# Editing a minibinder against a DUF4864 domain-containing protein

The target is a DUF4864 domain-containing protein from Rhodobacterales.

Target sequence: MIRHYVITLILVLGVGLAGTPRAALAQSAPEIDNRVEATIAAQLEAFRAQDIPRAWSYASPLIQNLFGDQDQFARMVEQGYPMVWHPLTYRFGTARMTQTGVFQQVEVIDRDGQSHLLIYEMVEIAGDWRINGVHYMPQPPASV

Starting binder: GKELQPALMRIFDAYMKSQPYSESAWDDIEVFAKAMILLHAYYQNGKDKDLKEKAIAAMKELYDVIAASPNAEEEAEELLEVIEEVEAEN

Co-folded model of the target and the binder:
């Protein structure tokens, strides 16, 4: 499996672009927007503070429509993602560009000290990053 | 109806919890995300016929992933039920 930065745009203007090397396209692989991690951190901090309206505000329109209201959203997170509901700490791992946004790996440590590996599905809507899903990722074998 | 969206999410969550680590998990999540986006669009656009067909096709791709995986027979069965329910909607 080749890890690659997606989205290479080749713009041909019909005018000779002398000195534009072909290697520039490979070097211009898109960077992951640093606001992706900021958005995830903001929601995790909202859960840590039990600020449900704030945590809800980072959910995508799809997620908000799916659950209908903040109380149903909160119950789903509490029941299905207790490490997200009351995180002790978290750290960001690798990220992958997708056609719809970004998948961001996040390791969350729960209040019992247990590590959970999650993938946050992130979408950009009207210039704001929103959380469109959180997925359990199978844990890799322990490494030192 | 719309209750099929949270059902699809629960099925995929259970599938992911049942699987050993694999780099293909990123690809599985991508297949799921496509299916969920299309299913949501189908309901948001008045059960549009073209979106119905696209959502069903994407869920069948997800079925192929889950059905091929070990220890996921229940999740595959549940997904097939979701697909059949969407197929039957007017």
């Amino acid at each position: 499996m080749i890890r690659h930065y997606v989205i290479t745009l080749i713009l041909v203007l019909g005018v000779g672009l002398a000195g534009t090397p072909r290697a520039a396209l490979a070097q211009s692989a898109p960077e992951i927007d640093n606001r992706v991690e900021a958005t995830i951190a903001a929601q995790l901090e909202a859960f840590r503070a039990q600020d449900i309206p704030r945590a809800w505000s980072y959910a995508s329109p799809l997620i908000q429509n799916l659950f209908g209201d903040q109380d149903q959203f909160a119950r789903m997170v509490e029941q299905g993602y207790p490490m997200v509901w009351h995180p002790l700490t978290y750290r960001f791992g690798t990220a992958r560009m997708t056609q719809t946004g970004v998948f961001q790996q996040v390791e969350v440590i729960d209040r019992d000290g247990q590590s959970h590996l999650l993938i946050y599905e992130m979408v950009e809507i009207a210039g704001d990053w929103r959380i469109n899903g959180v997925h359990y990722m199978p844990q890799p074998p322990a490494s030192v | 109806g719309k209750e099929l969206q949270p059902a699809l999410m629960r099925i995929f969550d259970a599938y992911m919890k049942s699987q050993p680590y694999s780099e293909s998990a990123w690809d599985d999540i991508e297949v799921f995300a496509k299916a969920m986006i299309l299913l949501h669009a189908y309901y948001q656009n008045g059960k549009d016929k073209d979106l119905k067909e696209k959502a069903i096709a994407a869920m069948k791709e997800l079925y192929d992933v889950i059905a091929a995986s070990p220890n996921a027979e229940e999740e595959a069965e549940e997904l097939l039920e979701v697909i059949e329910e969407v197929e039957a909607e007017n």

All structures and binding changes here are computed rather than measured, and reflect how a structure prediction model judges each mutant's interface.

## M9->E and Q19->E

With M9->E and Q19->E, predicted affinity is far lower than for the starting binder. M9, in the binder's first helix, rests against target L66, while E9 leaves that leucine and only grazes target Y81, V134 and H135. Binder loop position 19 skims target P138 either way. The likelier cost is trading a hydrophobic contact for a charge.

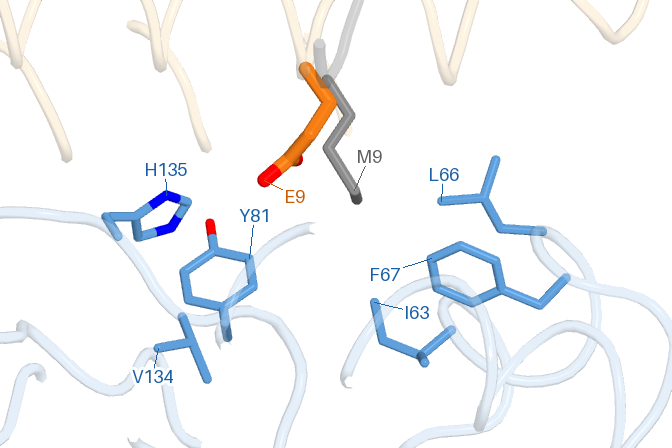
M9->E near target L66, Y81 and H135, with the old side chain gray, the new one orange and target residues blue. In every panel, a dashed line is a polar contact in that particular model; only those that persist from model to model count as bonds in the text.

## D13->S and H40->T

D13->S with H40->T sends computed binding sharply down. Binder D13 hydrogen-bonds to target Y81 and lies against Y136, and the shorter serine hardly reaches either. In the binder's second helix, T40 keeps the histidine's contact with target L62 but loses its hydrogen bond to N65. Shortening both side chains probably leaves these polar partners out of reach.

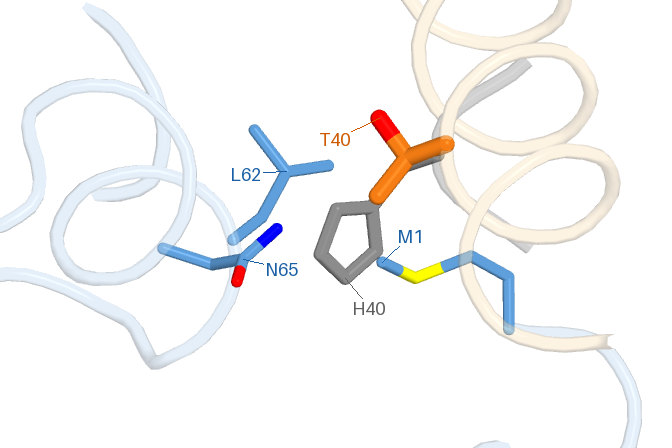
H40->T beside target L62 and N65.

## I29->K and Q44->V

The mutant carrying I29->K and Q44->V is predicted to bind far worse. Binder I29 sits against F103, I119 and H135 on the target's strands, and binder Q44 hydrogen-bonds to target N65. The mutant cannot be placed reliably, so its contacts are unknown. Lysine plausibly suits that largely hydrophobic patch poorly, and valine has no side-chain group for hydrogen bonding.

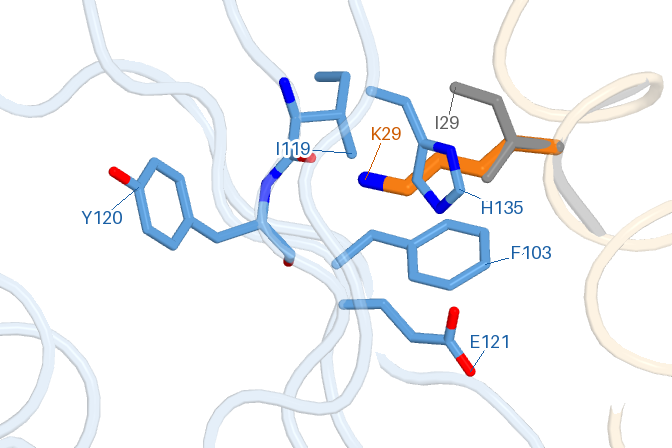
I29->K laid onto the earlier design's pose, near target F103, I119 and H135.

## P6->A and Y21->F

P6->A and Y21->F leave predicted affinity about the same, so the starting binder remains the running best. A6 has less contact with target L66 than proline does. F21 covers target P138, Q139 and P140 just as tyrosine does, which suggests that the ring matters more than the hydroxyl. Elsewhere, binder K2 gains a hydrogen bond to the backbone of target N65, while binder H40 loses its bond to that residue.

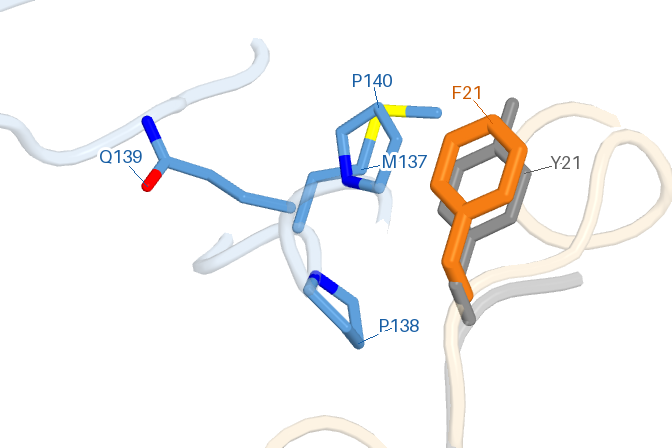
Y21->F against target P138, Q139 and P140.

## P6->F and M9->I

Computed binding goes up with P6->F and M9->I, and this mutant becomes the running best. Where proline meets only target L66, F6 reaches F67 as well. I9 makes less contact with L66 than methionine does, but binder K2 now leans on that leucine. Fuller coverage of this hydrophobic stretch of target helix may explain the gain, though neither edit is tested alone.

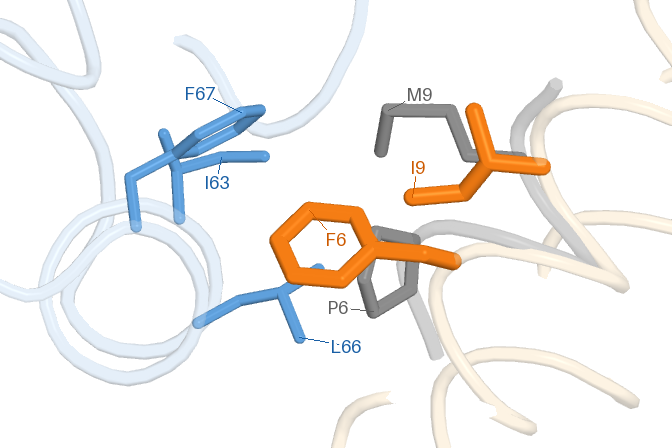
M9->I and P6->F beside target I63, L66 and F67.

## F6->I and M16->L

After F6->I and M16->L, predicted affinity is lower than for the running best. I6 keeps target F67 but lets go of L66. Binder M16 only brushes target Y136 and P138, whereas L16 settles against target H135. A shorter, branched side chain at position 6 may span the helix less well, although L16 could share the blame.

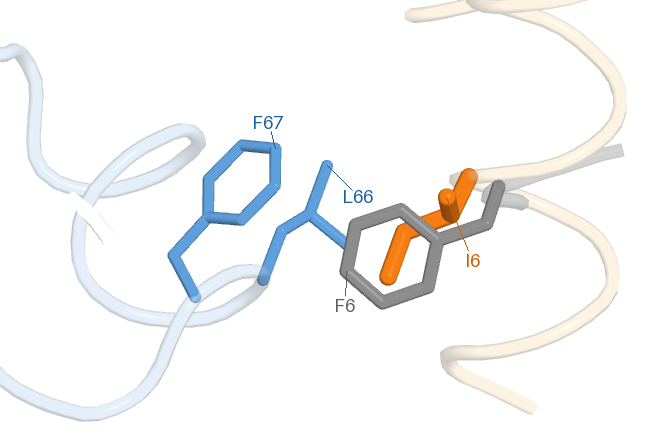
F6->I next to target L66 and F67.

## I29->T and E30->R

Computed binding holds roughly steady with I29->T and E30->R, and neither is kept. T29 retains the isoleucine's contacts with target F103, I119 and H135, so a small, uncharged, branched residue seems tolerable. R30 stays on target F103 but loses the glutamate's contact with T98. The binder shifts, and its E23 replaces its D27 in the salt bridge to target R96.

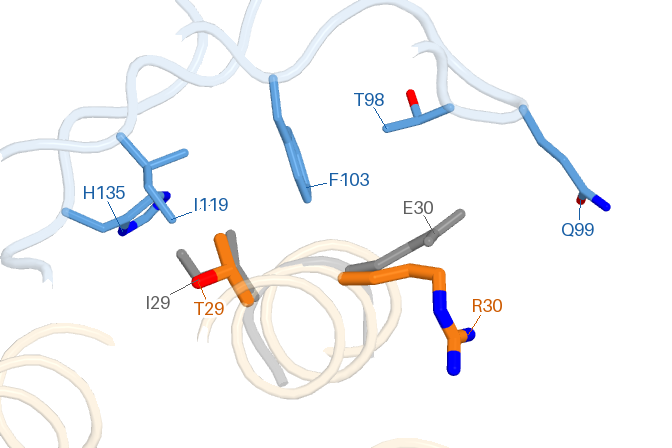
I29->T and E30->R near target T98, F103, I119 and H135.

## K17->L and I29->E

Combining K17->L with I29->E makes predicted affinity much lower. Binder position 17 still meets target Y136, and position 29 still meets target F103, I119 and H135, so the contacts alone don't explain the drop. A reasonable inference is that glutamate pays heavily for shedding water against this patch.

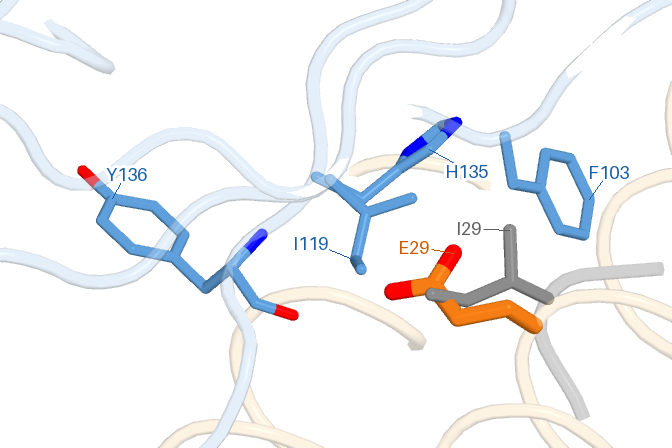
I29->E among target F103, I119 and H135.

## I9->F and K17->L

With I9->F and K17->L, the design is predicted to bind worse. F9 presses against target I63 and L66, where isoleucine only skims L66, and the binder moves. L17 keeps the lysine's contact with target Y136. The ring may be too bulky for the earlier fit, or K17->L may carry a cost in both this mutant and the previous one.

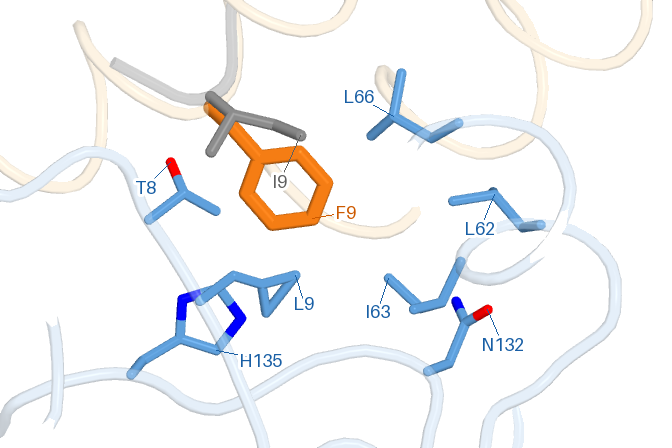
I9->F beside target L62, I63 and L66.

## M16->I and I29->K

Computed binding goes down steeply for M16->I plus I29->K. I16 makes firmer contact with target P138 than methionine does, and K29 takes the isoleucine's place on target F103, I119 and H135 in a shifted pose. Each mutant with a charge at binder position 29 has a large predicted loss, whatever its partner edit, which points to buried charge as the problem.

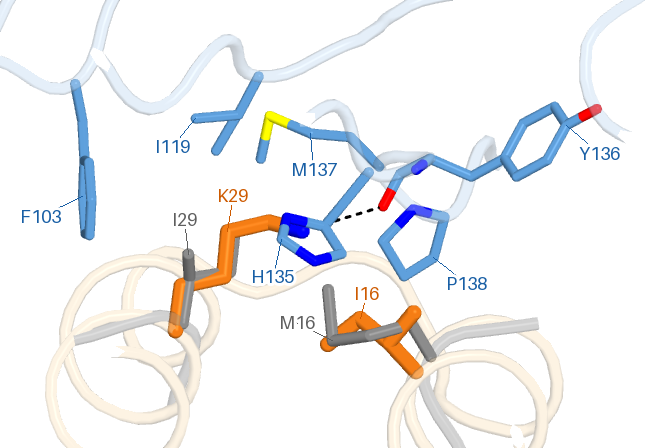
I29->K and M16->I near target F103, I119, H135 and P138.

## F6->M and D13->Y

F6->M and D13->Y give essentially unchanged predicted affinity and are not carried forward. Like phenylalanine, M6 spans target L66 and F67, consistent with reach being what matters here. Y13 gives up the aspartate's hydrogen bond to target Y81, but bonds to the backbone of G80 and lies against both residues. That may be an even trade.

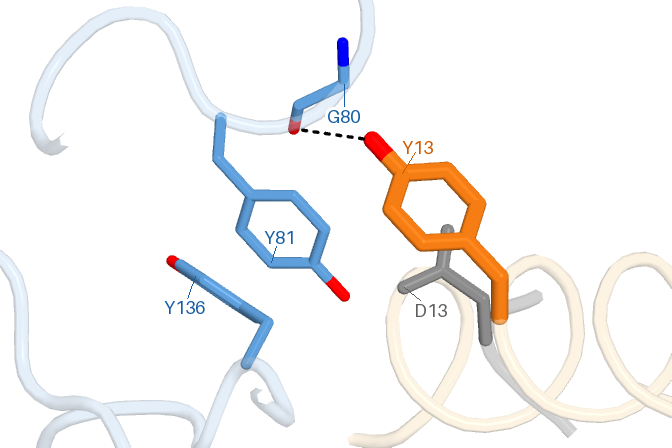
D13->Y with target G80, Y81 and Y136.

## A33->R and N45->S

The A33->R and N45->S mutant is predicted to bind much worse. Binder A33 scarcely reaches target F103 and E121. Arginine contacts both, forming a salt bridge with E121 and a hydrogen bond to target T100. Binder position 45 has no lasting contact before or after.

However, the pose changes, and binder F12, W26 and I37 lose their contacts with target H135, Q105 and T100, respectively. Arginine probably needs more room than this site offers.

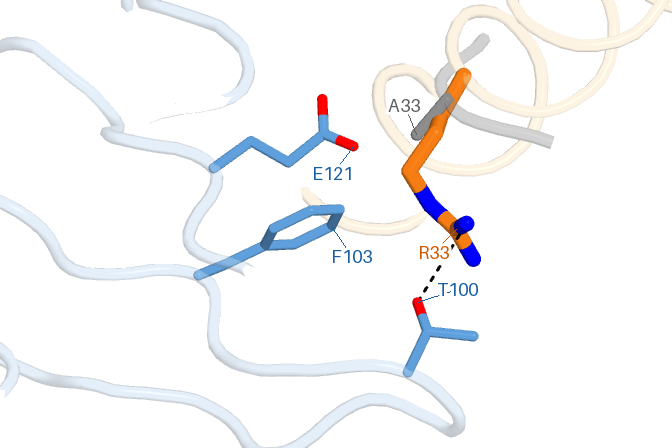
A33->R facing target T100, F103 and E121.

## S22->T and A41->K

Predicted affinity hardly moves with S22->T and A41->K, and the running best stands. Binder position 22 is in a loop and position 41 is in the second helix. Neither engages the target consistently before or after editing, which fits the outcome.

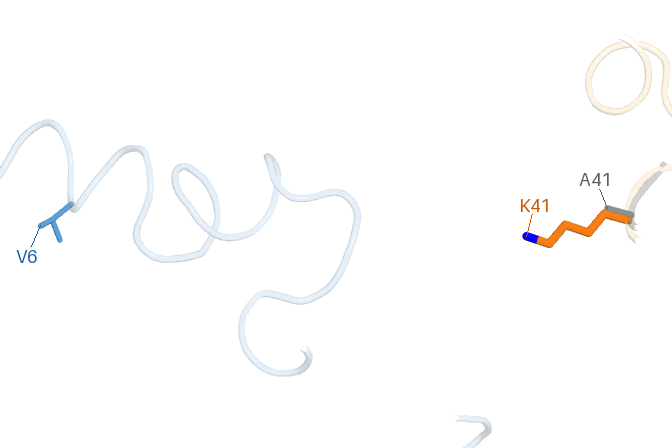
A41->K shown with target V6.

## K2->F and W26->Q

K2->F together with W26->Q takes computed binding a long way down. Binder W26 spreads across target T94, R96, F103, Q105, I119 and M137, of which glutamine retains only R96 and I119. F2 stays on target L66 but loses the lysine's hydrogen bond to the N65 backbone. Removing the broad indole ring is probably the larger cost.

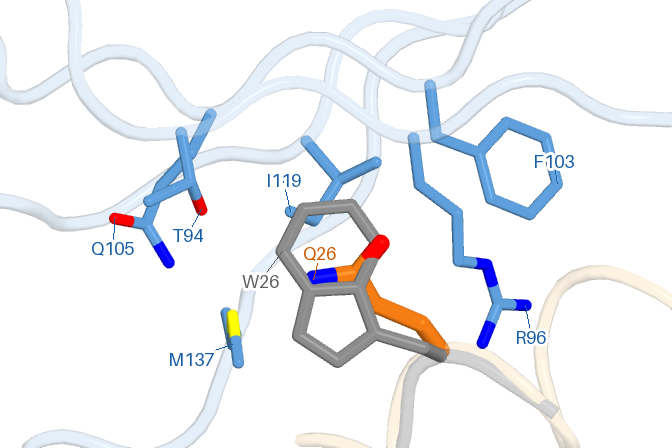
W26->Q among target T94, R96, F103, Q105, I119 and M137.

## Y21->H and A33->L

For Y21->H and A33->L, predicted affinity is far lower. In the running best, Y21 lies on target P138 and P140. H21 adds target M137 and Q139, plus a hydrogen bond to the P138 backbone. L33 meets target F103 and E121 more fully than alanine does, but the binder shifts and its I37 leaves target T100. As with arginine, crowding at position 33 may outweigh the added contacts.

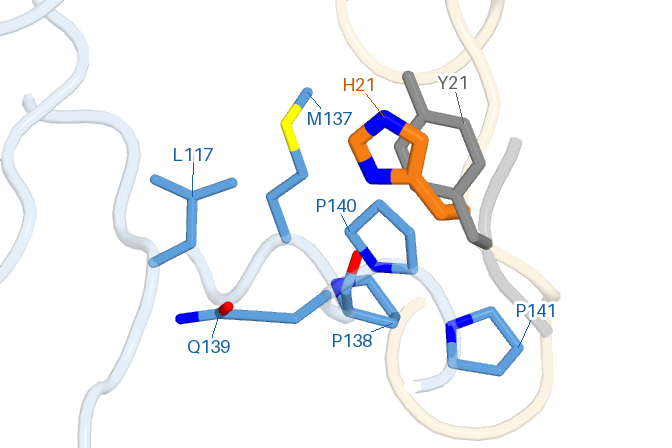
Y21->H along target M137, P138, Q139 and P140.

## A33->S and I37->R

With A33->S and I37->R, the design is predicted to bind better and becomes the running best. Serine, only slightly larger than alanine, turns a glancing contact with target E121 into a hydrogen bond. R37 keeps the isoleucine's contact with target T100 and adds a salt bridge to E121. Together they appear to satisfy this acidic residue without crowding position 33.

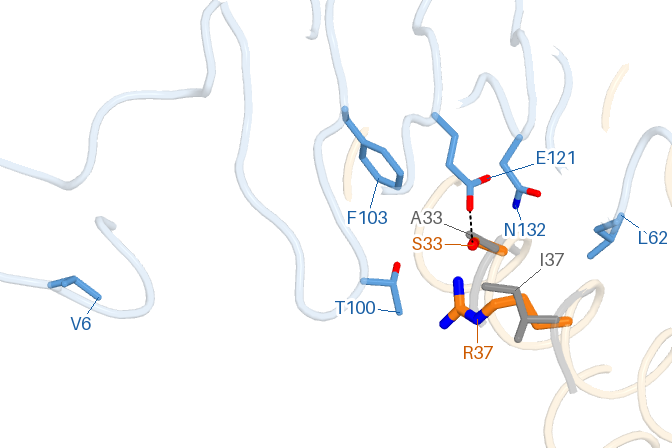
I37->R and A33->S near target T100, F103 and E121.

## The design with P6->F, M9->I, A33->S and I37->R

This last mutant is the best overall. Its modelled interface is confident, and its predicted affinity is far higher than the starting binder's.

Final binder: GKELQFALIRIFDAYMKSQPYSESAWDDIEVFSKAMRLLHAYYQNGKDKDLKEKAIAAMKELYDVIAASPNAEEEAEELLEVIEEVEAEN

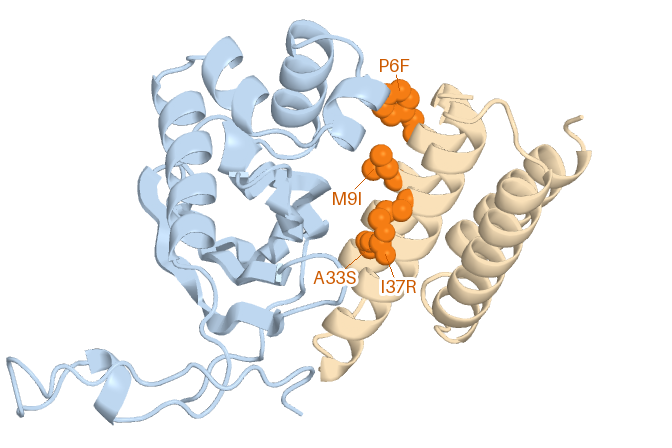
The final complex, with the target pale blue, the binder pale orange and the side chains changed from the start as orange spheres.

## What this target wants from a binder

Because the edits come in pairs, preferences at single positions are inferences. On the target's strands, the predictions favor a broad aromatic at binder position 26 and an uncharged residue such as isoleucine at 29, both covering target F103 and I119. They also favor pairing target E121 with a small hydrogen-bond donor at binder position 33 and arginine at 37.

Target L66 and F67 suit a far-reaching hydrophobic side chain, phenylalanine or methionine, at binder position 6. The target loop from P138 to P140 accepts tyrosine or phenylalanine at binder position 21. Binder position 13 seems to need enough length to hydrogen-bond to target Y81 or G80.

The predictions argue against either charge at binder position 29, bulk at 33, glutamate or phenylalanine at 9, and giving up the tryptophan at 26. Added contacts are no guarantee of higher predicted affinity, especially when the binder has to shift to make them.